# Fitting a nanobody to a carbohydrate-binding module

How does a binder cover two tryptophans while also satisfying the charged and polar groups around them? That is the problem posed by this mostly loop-built site on a Streptomyces protein containing a family 20 carbohydrate-binding module.

Target: MAESSVVATFNVTAYTRWGQQVHVTGDRPELGSWNPDKAVPLSSAAYPTWSATVVLPANTPVEYKYVIKGDNAPVVWESGLNRSTVTPPTGTYITHENFRD

Starting nanobody: QVQLVESGGGLVQAGGSLRLSCAASGILVRLNIMAWYRQDPGKQRALVARIYPGGDTKYDDSVKGRFTISRDNAKNTVHLQMNSLKPEDTAVYYCNAFSPRNSLEYWGQGTQVTVSS

Here is the predicted structure of the unmutated complex.
Amino acid sequence: MAESSVVATFNVTAYTRWGQQVHVTGDRPELGSWNPDKAVPLSSAAYPTWSATVVLPANTPVEYKYVIKGDNAPVVWESGLNRSTVTPPTGTYITHENFRD
Amino acid sequence: QVQLVESGGGLVQAGGSLRLSCAASGILVRLNIMAWYRQDPGKQRALVARIYPGGDTKYDDSVKGRFTISRDNAKNTVHLQMNSLKPEDTAVYYCNAFSPRNSLEYWGQGTQVTVSS
């Protein structure tokens, strides 16, 4: 049976050094199941706003967090509690957030 | 309260094997990034192996092919199977957990592994 899905757009403001890239990871397989090596890379095309879209199941609890990755550096996890949401039954889910140092 | 308790350390001859165990309480190993670190006297702790909630693993190059990290989600334990041990593997080994839920890190008390030549 096909399950409904929604398009999630993750927008986060983050100030990075050259060679760093923002990613999003979370408890869903689509977000890499908390493995930063499988995290979704965000585009810096509208820097300092980083953005990516991810297809997620509808009506689904999702926890996520932003990370910053760079060459030969430890992954920098944003501080604080996981961000959480329940995806809508249809349509889109859009965030406009700030990376928490 | 989160608690990580290591066991299984000891003295072993080079070429031998040991299996370390980490019993976790207050967190679920299946939901956390679990790892083993080791520390020589006077040095900083170094990553040995890591297992992510989705099951992916990562190893330091010096232990690849010899060590295996695994977990038992039902017993809430993490293990490090150490084969083909060398004297340079002698260290205190620590169980570590990182909780993505709150960005907190937890450490066990450590267990000594000594490999004699």

All structures and changes in binding described here are computed, with no measurement to confirm them. Residues are numbered sequentially along each chain, without an antibody scheme.

At the start, the nanobody's CDR2 loop meets target residues Trp34 to Lys38, CDR1 touches target Trp77, and CDR3 reaches both tryptophans and the region around target Lys65 and Asn82. Each step is compared with the baseline, the best design so far.

## P53F/D56K

What does P53F/D56K do in CDR2? It ranks far worse. In the baseline, binder Pro53 rests on target Trp34, while binder Asp56 hydrogen-bonds to target Asn35 and forms a salt bridge with target Lys38. A lysine facing that lysine probably brings repulsion, though the variant cannot be placed reliably.

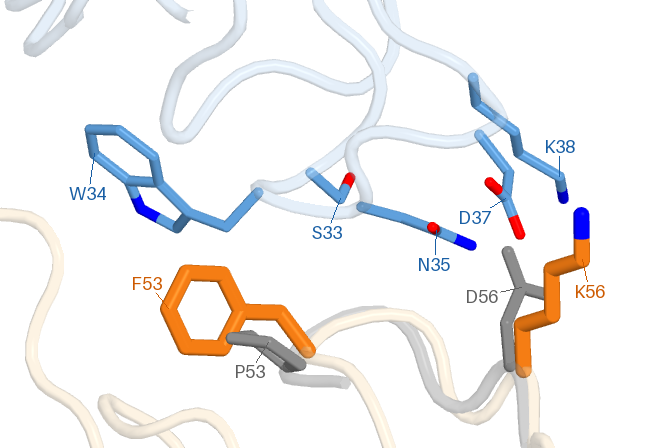
P53F/D56K laid onto the baseline pose near target Trp34, Asn35 and Lys38, with old side chains gray, new ones orange and target residues blue. These views use one predicted model apiece and draw its polar contacts as dashes; some don't hold up in repeat predictions, and the text doesn't count them.

## Y52Q/K58R

How does Y52Q/K58R fare? The pair is predicted to be very harmful, and its binding mode is uncertain. Binder Tyr52 normally lies against target Asn35 and Pro36, and binder Lys58 pairs with target Asp37. Arginine keeps the charge, so the lost ring is a suspect, but neither substitution is tested alone.

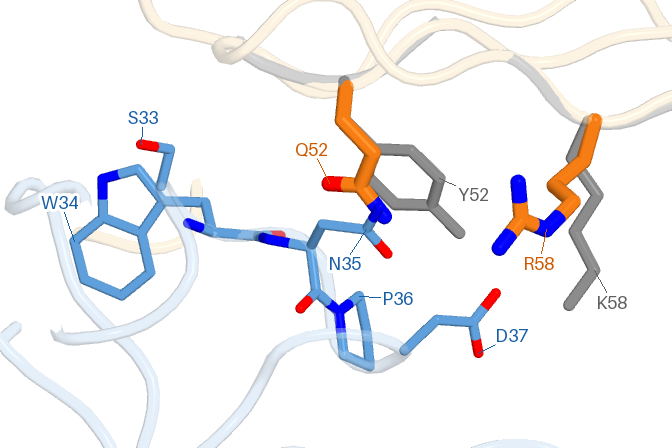
Y52Q/K58R overlaid on the baseline pose beside target Asn35, Pro36 and Asp37.

## P53F/D56Y

What about two aromatic rings, P53F/D56Y? This also ranks much worse, with no dependable structure. Tyrosine cannot replace the salt bridge to target Lys38, and phenylalanine may crowd target Trp34 where the compact proline fits.

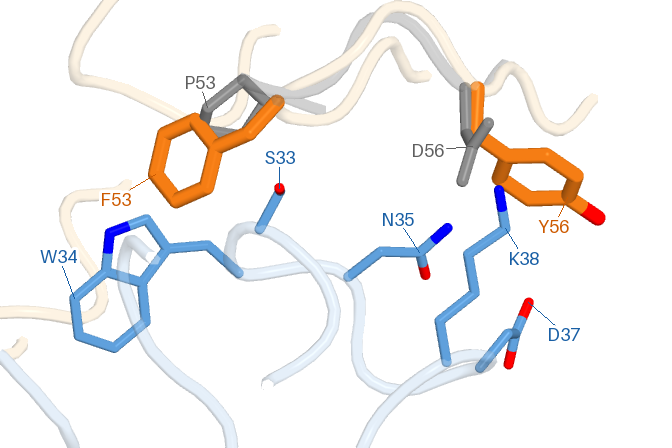
P53F/D56Y laid onto the baseline pose near target Trp34 and Lys38.

## S103G

What follows from S103G in CDR3? The design ranks worse. Binder Ser103 hydrogen-bonds to target Lys65 and the backbone of target Glu78. Glycine has no hydroxyl to offer, a likely cause, although the new pose is unclear.

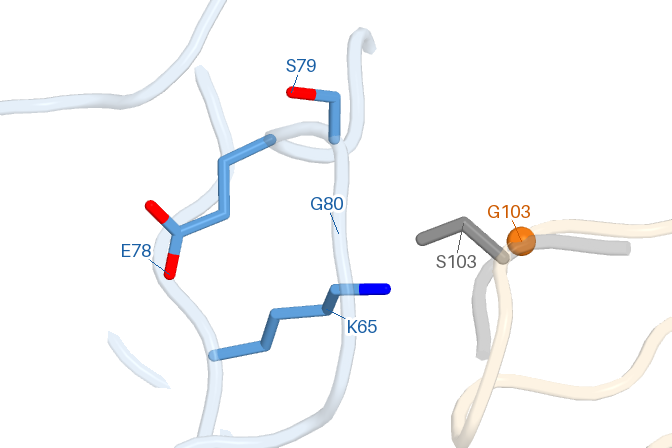
S103G beside target Lys65 and Glu78.

## P100Q

How does P100Q change things? It is predicted to be helpful and enters the baseline. Like proline, binder Gln100 touches target Trp34 and bonds through its backbone to target Lys65, but it also reaches target Trp77. The gain may come from that extra coverage or from releasing proline's constraint on the loop.

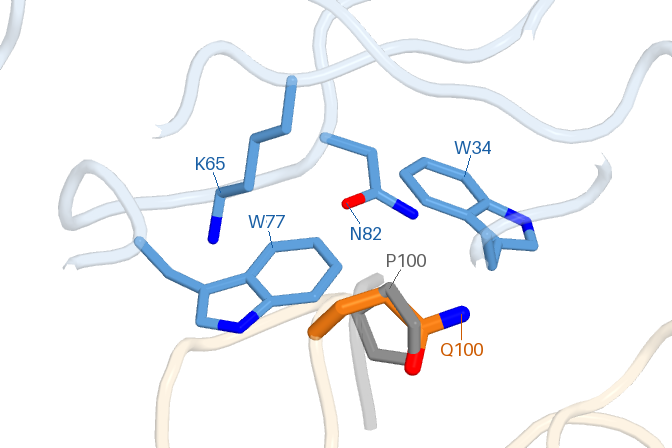
P100Q with target Trp34, Lys65 and Trp77.

## R101H/N102Y

And R101H/N102Y, just along the loop? The pair ranks better, and both substitutions are carried forward. Binder Arg101 lies against target Asn82 with a backbone-to-backbone hydrogen bond. Its replacement, His101, bonds to both the side chain and backbone of that asparagine and also contacts target Leu81.

Binder Asn102 only grazes the target, whereas Tyr102 settles against the same leucine. Rings suit a nonpolar side chain like this one, so either substitution could contribute.

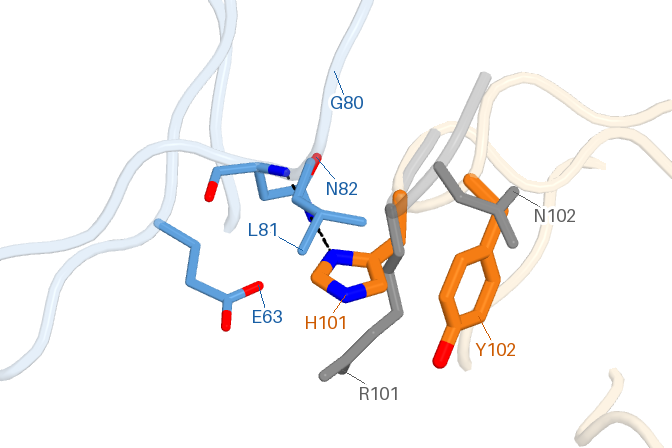
R101H/N102Y beside target Leu81 and Asn82.

## Q100P/H101R

What happens when Q100P/H101R restores two starting residues? The result ranks far worse and has no trustworthy pose. It gives up the glutamine that reaches target Trp77 and the histidine that bonds to target Asn82. Binder Tyr102 apparently cannot compensate.

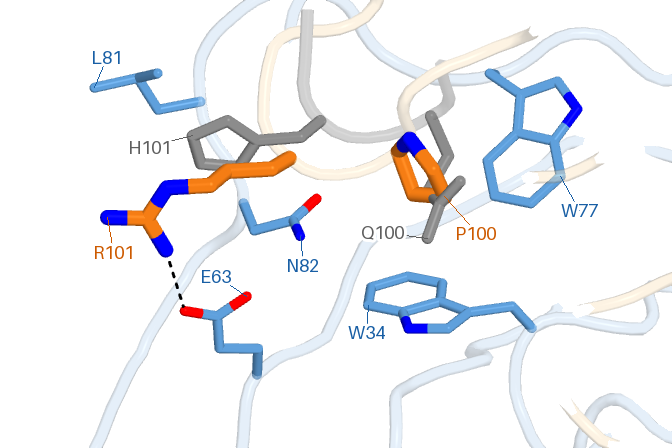
Q100P/H101R with target Trp34, Trp77, Leu81 and Asn82.

## Y52K/K58H

Where does Y52K/K58H land? It ranks far worse than the baseline. The binder's placement is unresolved, but lysine lacks the flat face that tyrosine lays on target Pro36. Histidine, short and mostly neutral, is probably also a poor partner for target Asp37.

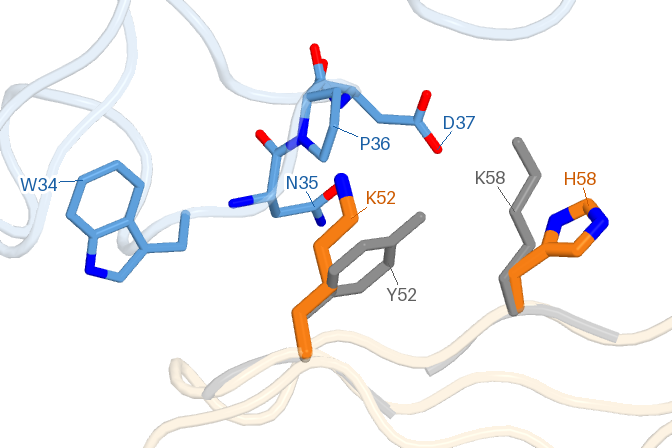
Y52K/K58H overlaid on the baseline pose near target Pro36 and Asp37.

## I33F

What does a larger side chain, I33F, do in CDR1? It is predicted to be strongly harmful. Binder Ile33 sits against target Trp77, and phenylalanine touches both that residue and target Trp34. The contacts alone do not explain the loss, though the ring may be too bulky here.

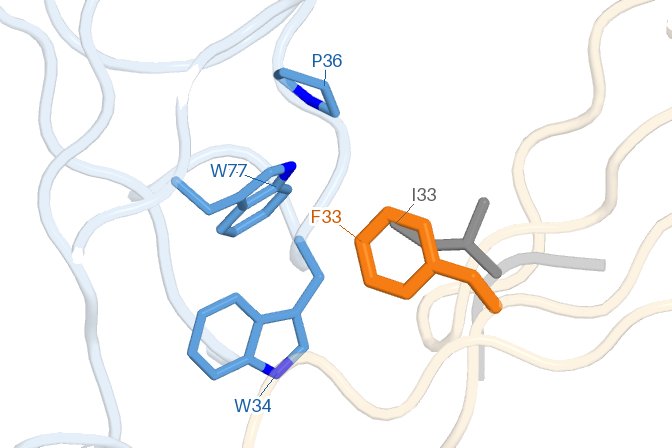
I33F among target Trp34, Pro36 and Trp77.

## H101R

How does H101R behave alone? It ranks worse. Arginine gains a salt bridge to target Glu63 and has a backbone bond to target Asn82, but loses the bond to that residue's side chain and the contact with target Leu81. Histidine's local fit seems worth more than the charge pair. The larger drop with Q100P/H101R suggests that proline carries its own cost.

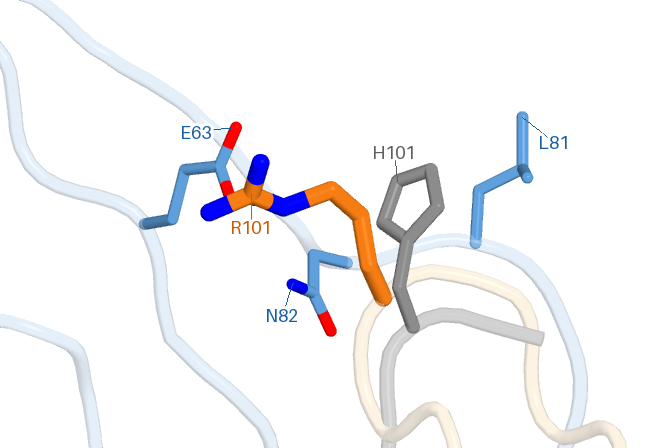
H101R with target Glu63, Leu81 and Asn82.

## I33D

What if I33D puts a charge in CDR1? The prediction is that it is very harmful. Isoleucine's packing against target Trp77 gives way to glancing contact with the two tryptophans. Aspartate offers little nonpolar surface and is probably costly to strip of water here.

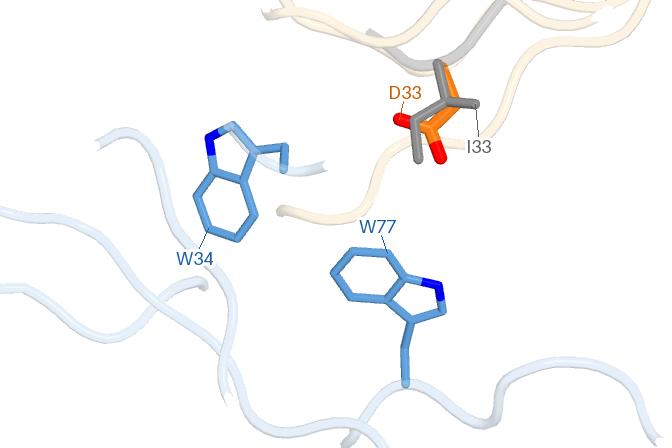
I33D beside target Trp34 and Trp77.

## I33N/K58H

What comes of I33N/K58H? It ranks much worse. Binder Asn33 only brushes the target tryptophans, and binder His58 makes no lasting contact in place of the salt bridge to target Asp37. Either loss could explain the drop.

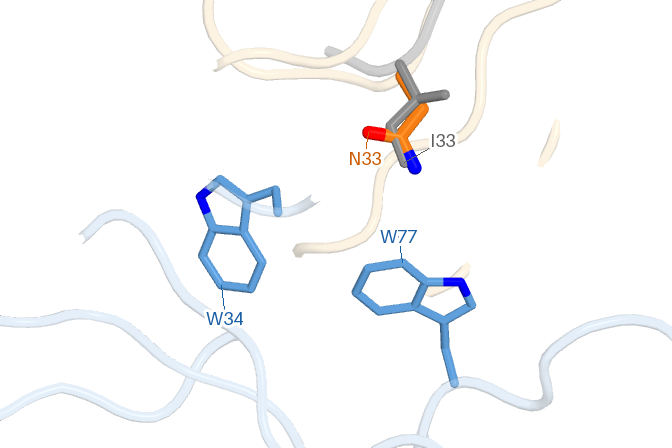
I33N beside target Trp34 and Trp77.

## Y52S/F98L

How do the smaller side chains of Y52S/F98L fare? Together they are predicted to be highly harmful. In the baseline, binder Tyr52 covers target Asn35 and Pro36, and binder Phe98 meets target Trp77. Removing both rings plausibly leaves gaps, though there is no reliable model to show it.

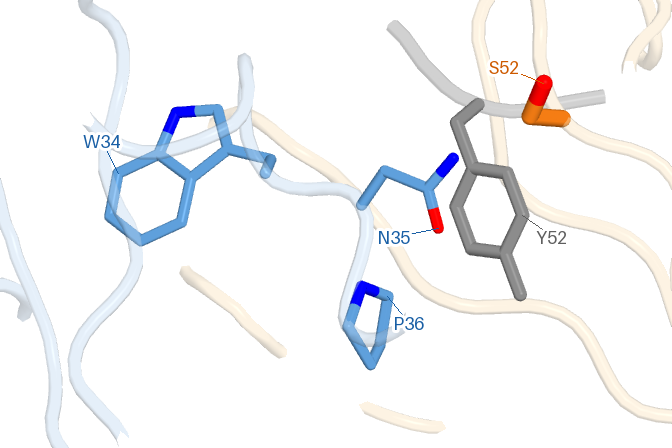
Y52S near target Trp34, Asn35 and Pro36.

## K58N/S103E

What is the effect of K58N/S103E? The variant ranks far worse. Binder Asn58 scarcely reaches target Asp37, so the salt bridge disappears. Binder Glu103 might seem a natural partner for target Lys65, yet it lies against target Ser79 and loses serine's hydrogen bond to the lysine. Opposite charges still need the right geometry to pair.

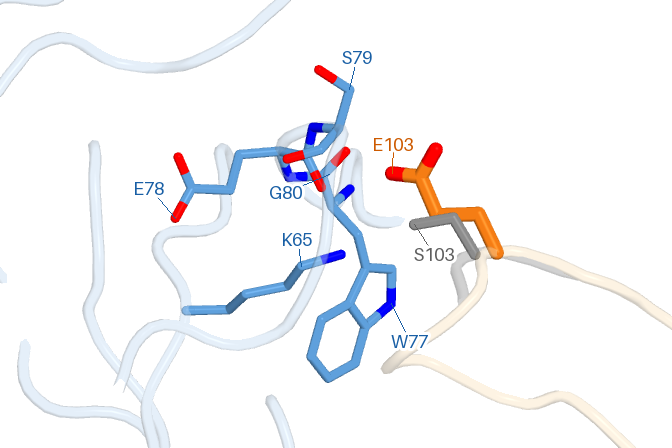
S103E with target Lys65, Glu78 and Ser79.

## D56F/S103Q

And D56F/S103Q? This step is predicted to be very harmful, leaving the pose in doubt. Phenylalanine cannot reproduce aspartate's polar bonds to target Asn35 and Lys38, and glutamine may be too long to meet target Lys65 as serine does.

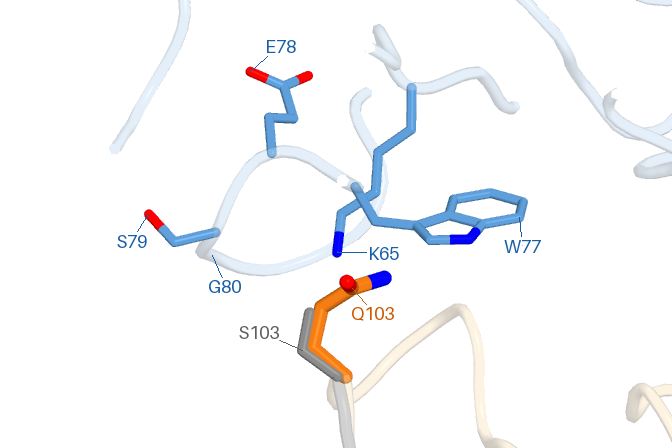
S103Q laid onto the baseline pose near target Lys65 and Glu78.

## H101Y

What does exchanging rings with H101Y do? It ranks far worse. Tyrosine still lies against target Leu81 and Asn82, but histidine's hydrogen bonds to the asparagine vanish. This suggests that the position needs well-placed polar atoms as well as a ring.

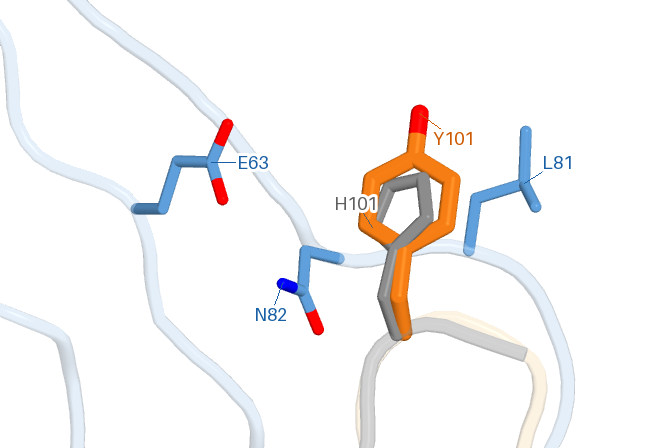
H101Y with target Glu63, Leu81 and Asn82.

## D56G/Y102G

How does the design respond to D56G/Y102G? It ranks much worse, and no clear binding mode emerges. The glycines remove the carboxylate facing target Lys38 and the ring on target Leu81, and they may also loosen both loops.

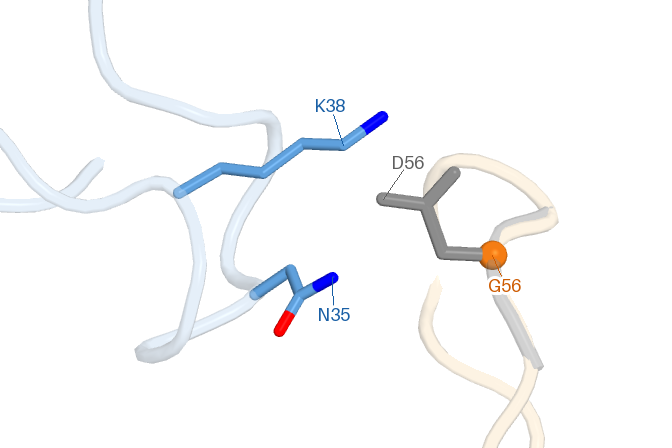
D56G overlaid on the baseline pose beside target Asn35 and Lys38.

## Q100I/L104R

What does Q100I/L104R bring? It ranks far better and becomes the baseline. Binder Ile100 keeps the contact with target Trp34 and the backbone bond to target Lys65, while losing glutamine's reach to target Trp77. Binder His101 gains its own backbone bond to that lysine.

Neither leucine nor arginine at binder position 104 holds a steady contact with the target. The loop may be seated better, but the contacts explain the gain only partly, and neither substitution can take sole credit.

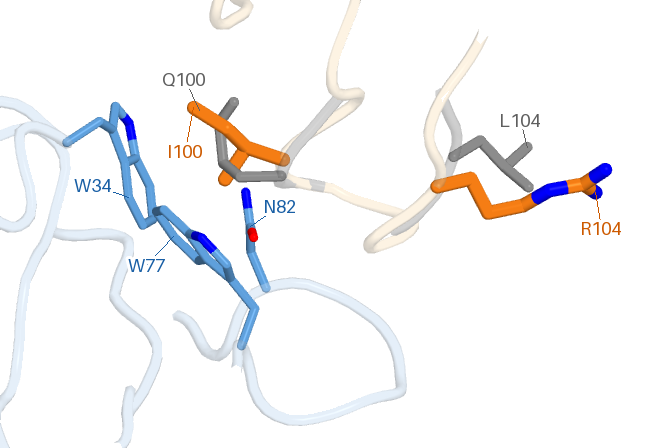
Q100I/L104R with target Trp34, Trp77 and Asn82.

## The design with P100I/R101H/N102Y/L104R

The best design overall carries P100I/R101H/N102Y/L104R. It ranks far better than the start, and its interface is predicted with confidence.

Final nanobody: QVQLVESGGGLVQAGGSLRLSCAASGILVRLNIMAWYRQDPGKQRALVARIYPGGDTKYDDSVKGRFTISRDNAKNTVHLQMNSLKPEDTAVYYCNAFSIHYSREYWGQGTQVTVSS

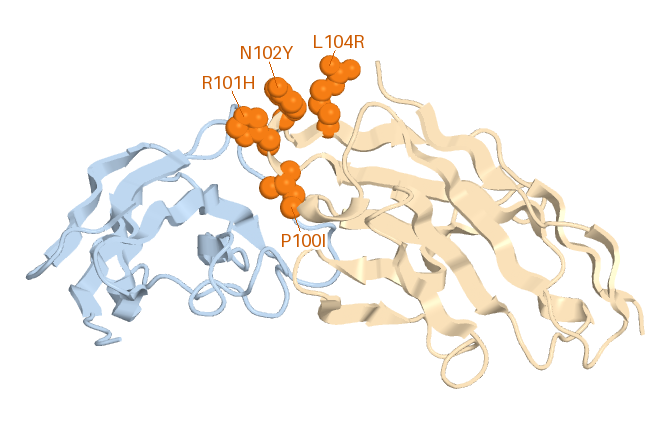
The final complex, with the target pale blue, the binder pale orange and the side chains of P100I/R101H/N102Y/L104R as orange spheres.

## What this target wants

The predictions favor fitted nonpolar contact with the tryptophans: binder Ile33 and Phe98 on target Trp77, and binder Pro53 and Ile100 on target Trp34. Binder Tyr52 and Tyr102 extend this packing to target Pro36 and Leu81, respectively.

Around that core, they favor matched polar partners: an acid at binder 56 for target Lys38, lysine at binder 58 for target Asp37, histidine at binder 101 for target Asn82, and a small hydroxyl at binder 103 for target Lys65. Single substitutions support the choices at binder positions 33, 101 and 103. The others rest on paired changes, including Ile100, which arrives together with Arg104.

On the binder, the predictions argue against an aromatic or polar residue at 33, proline at 100, arginine or tyrosine at 101, glycine at 103, and disturbing the CDR2 charge pairs. An added contact or salt bridge is not enough by itself to make a design rank better.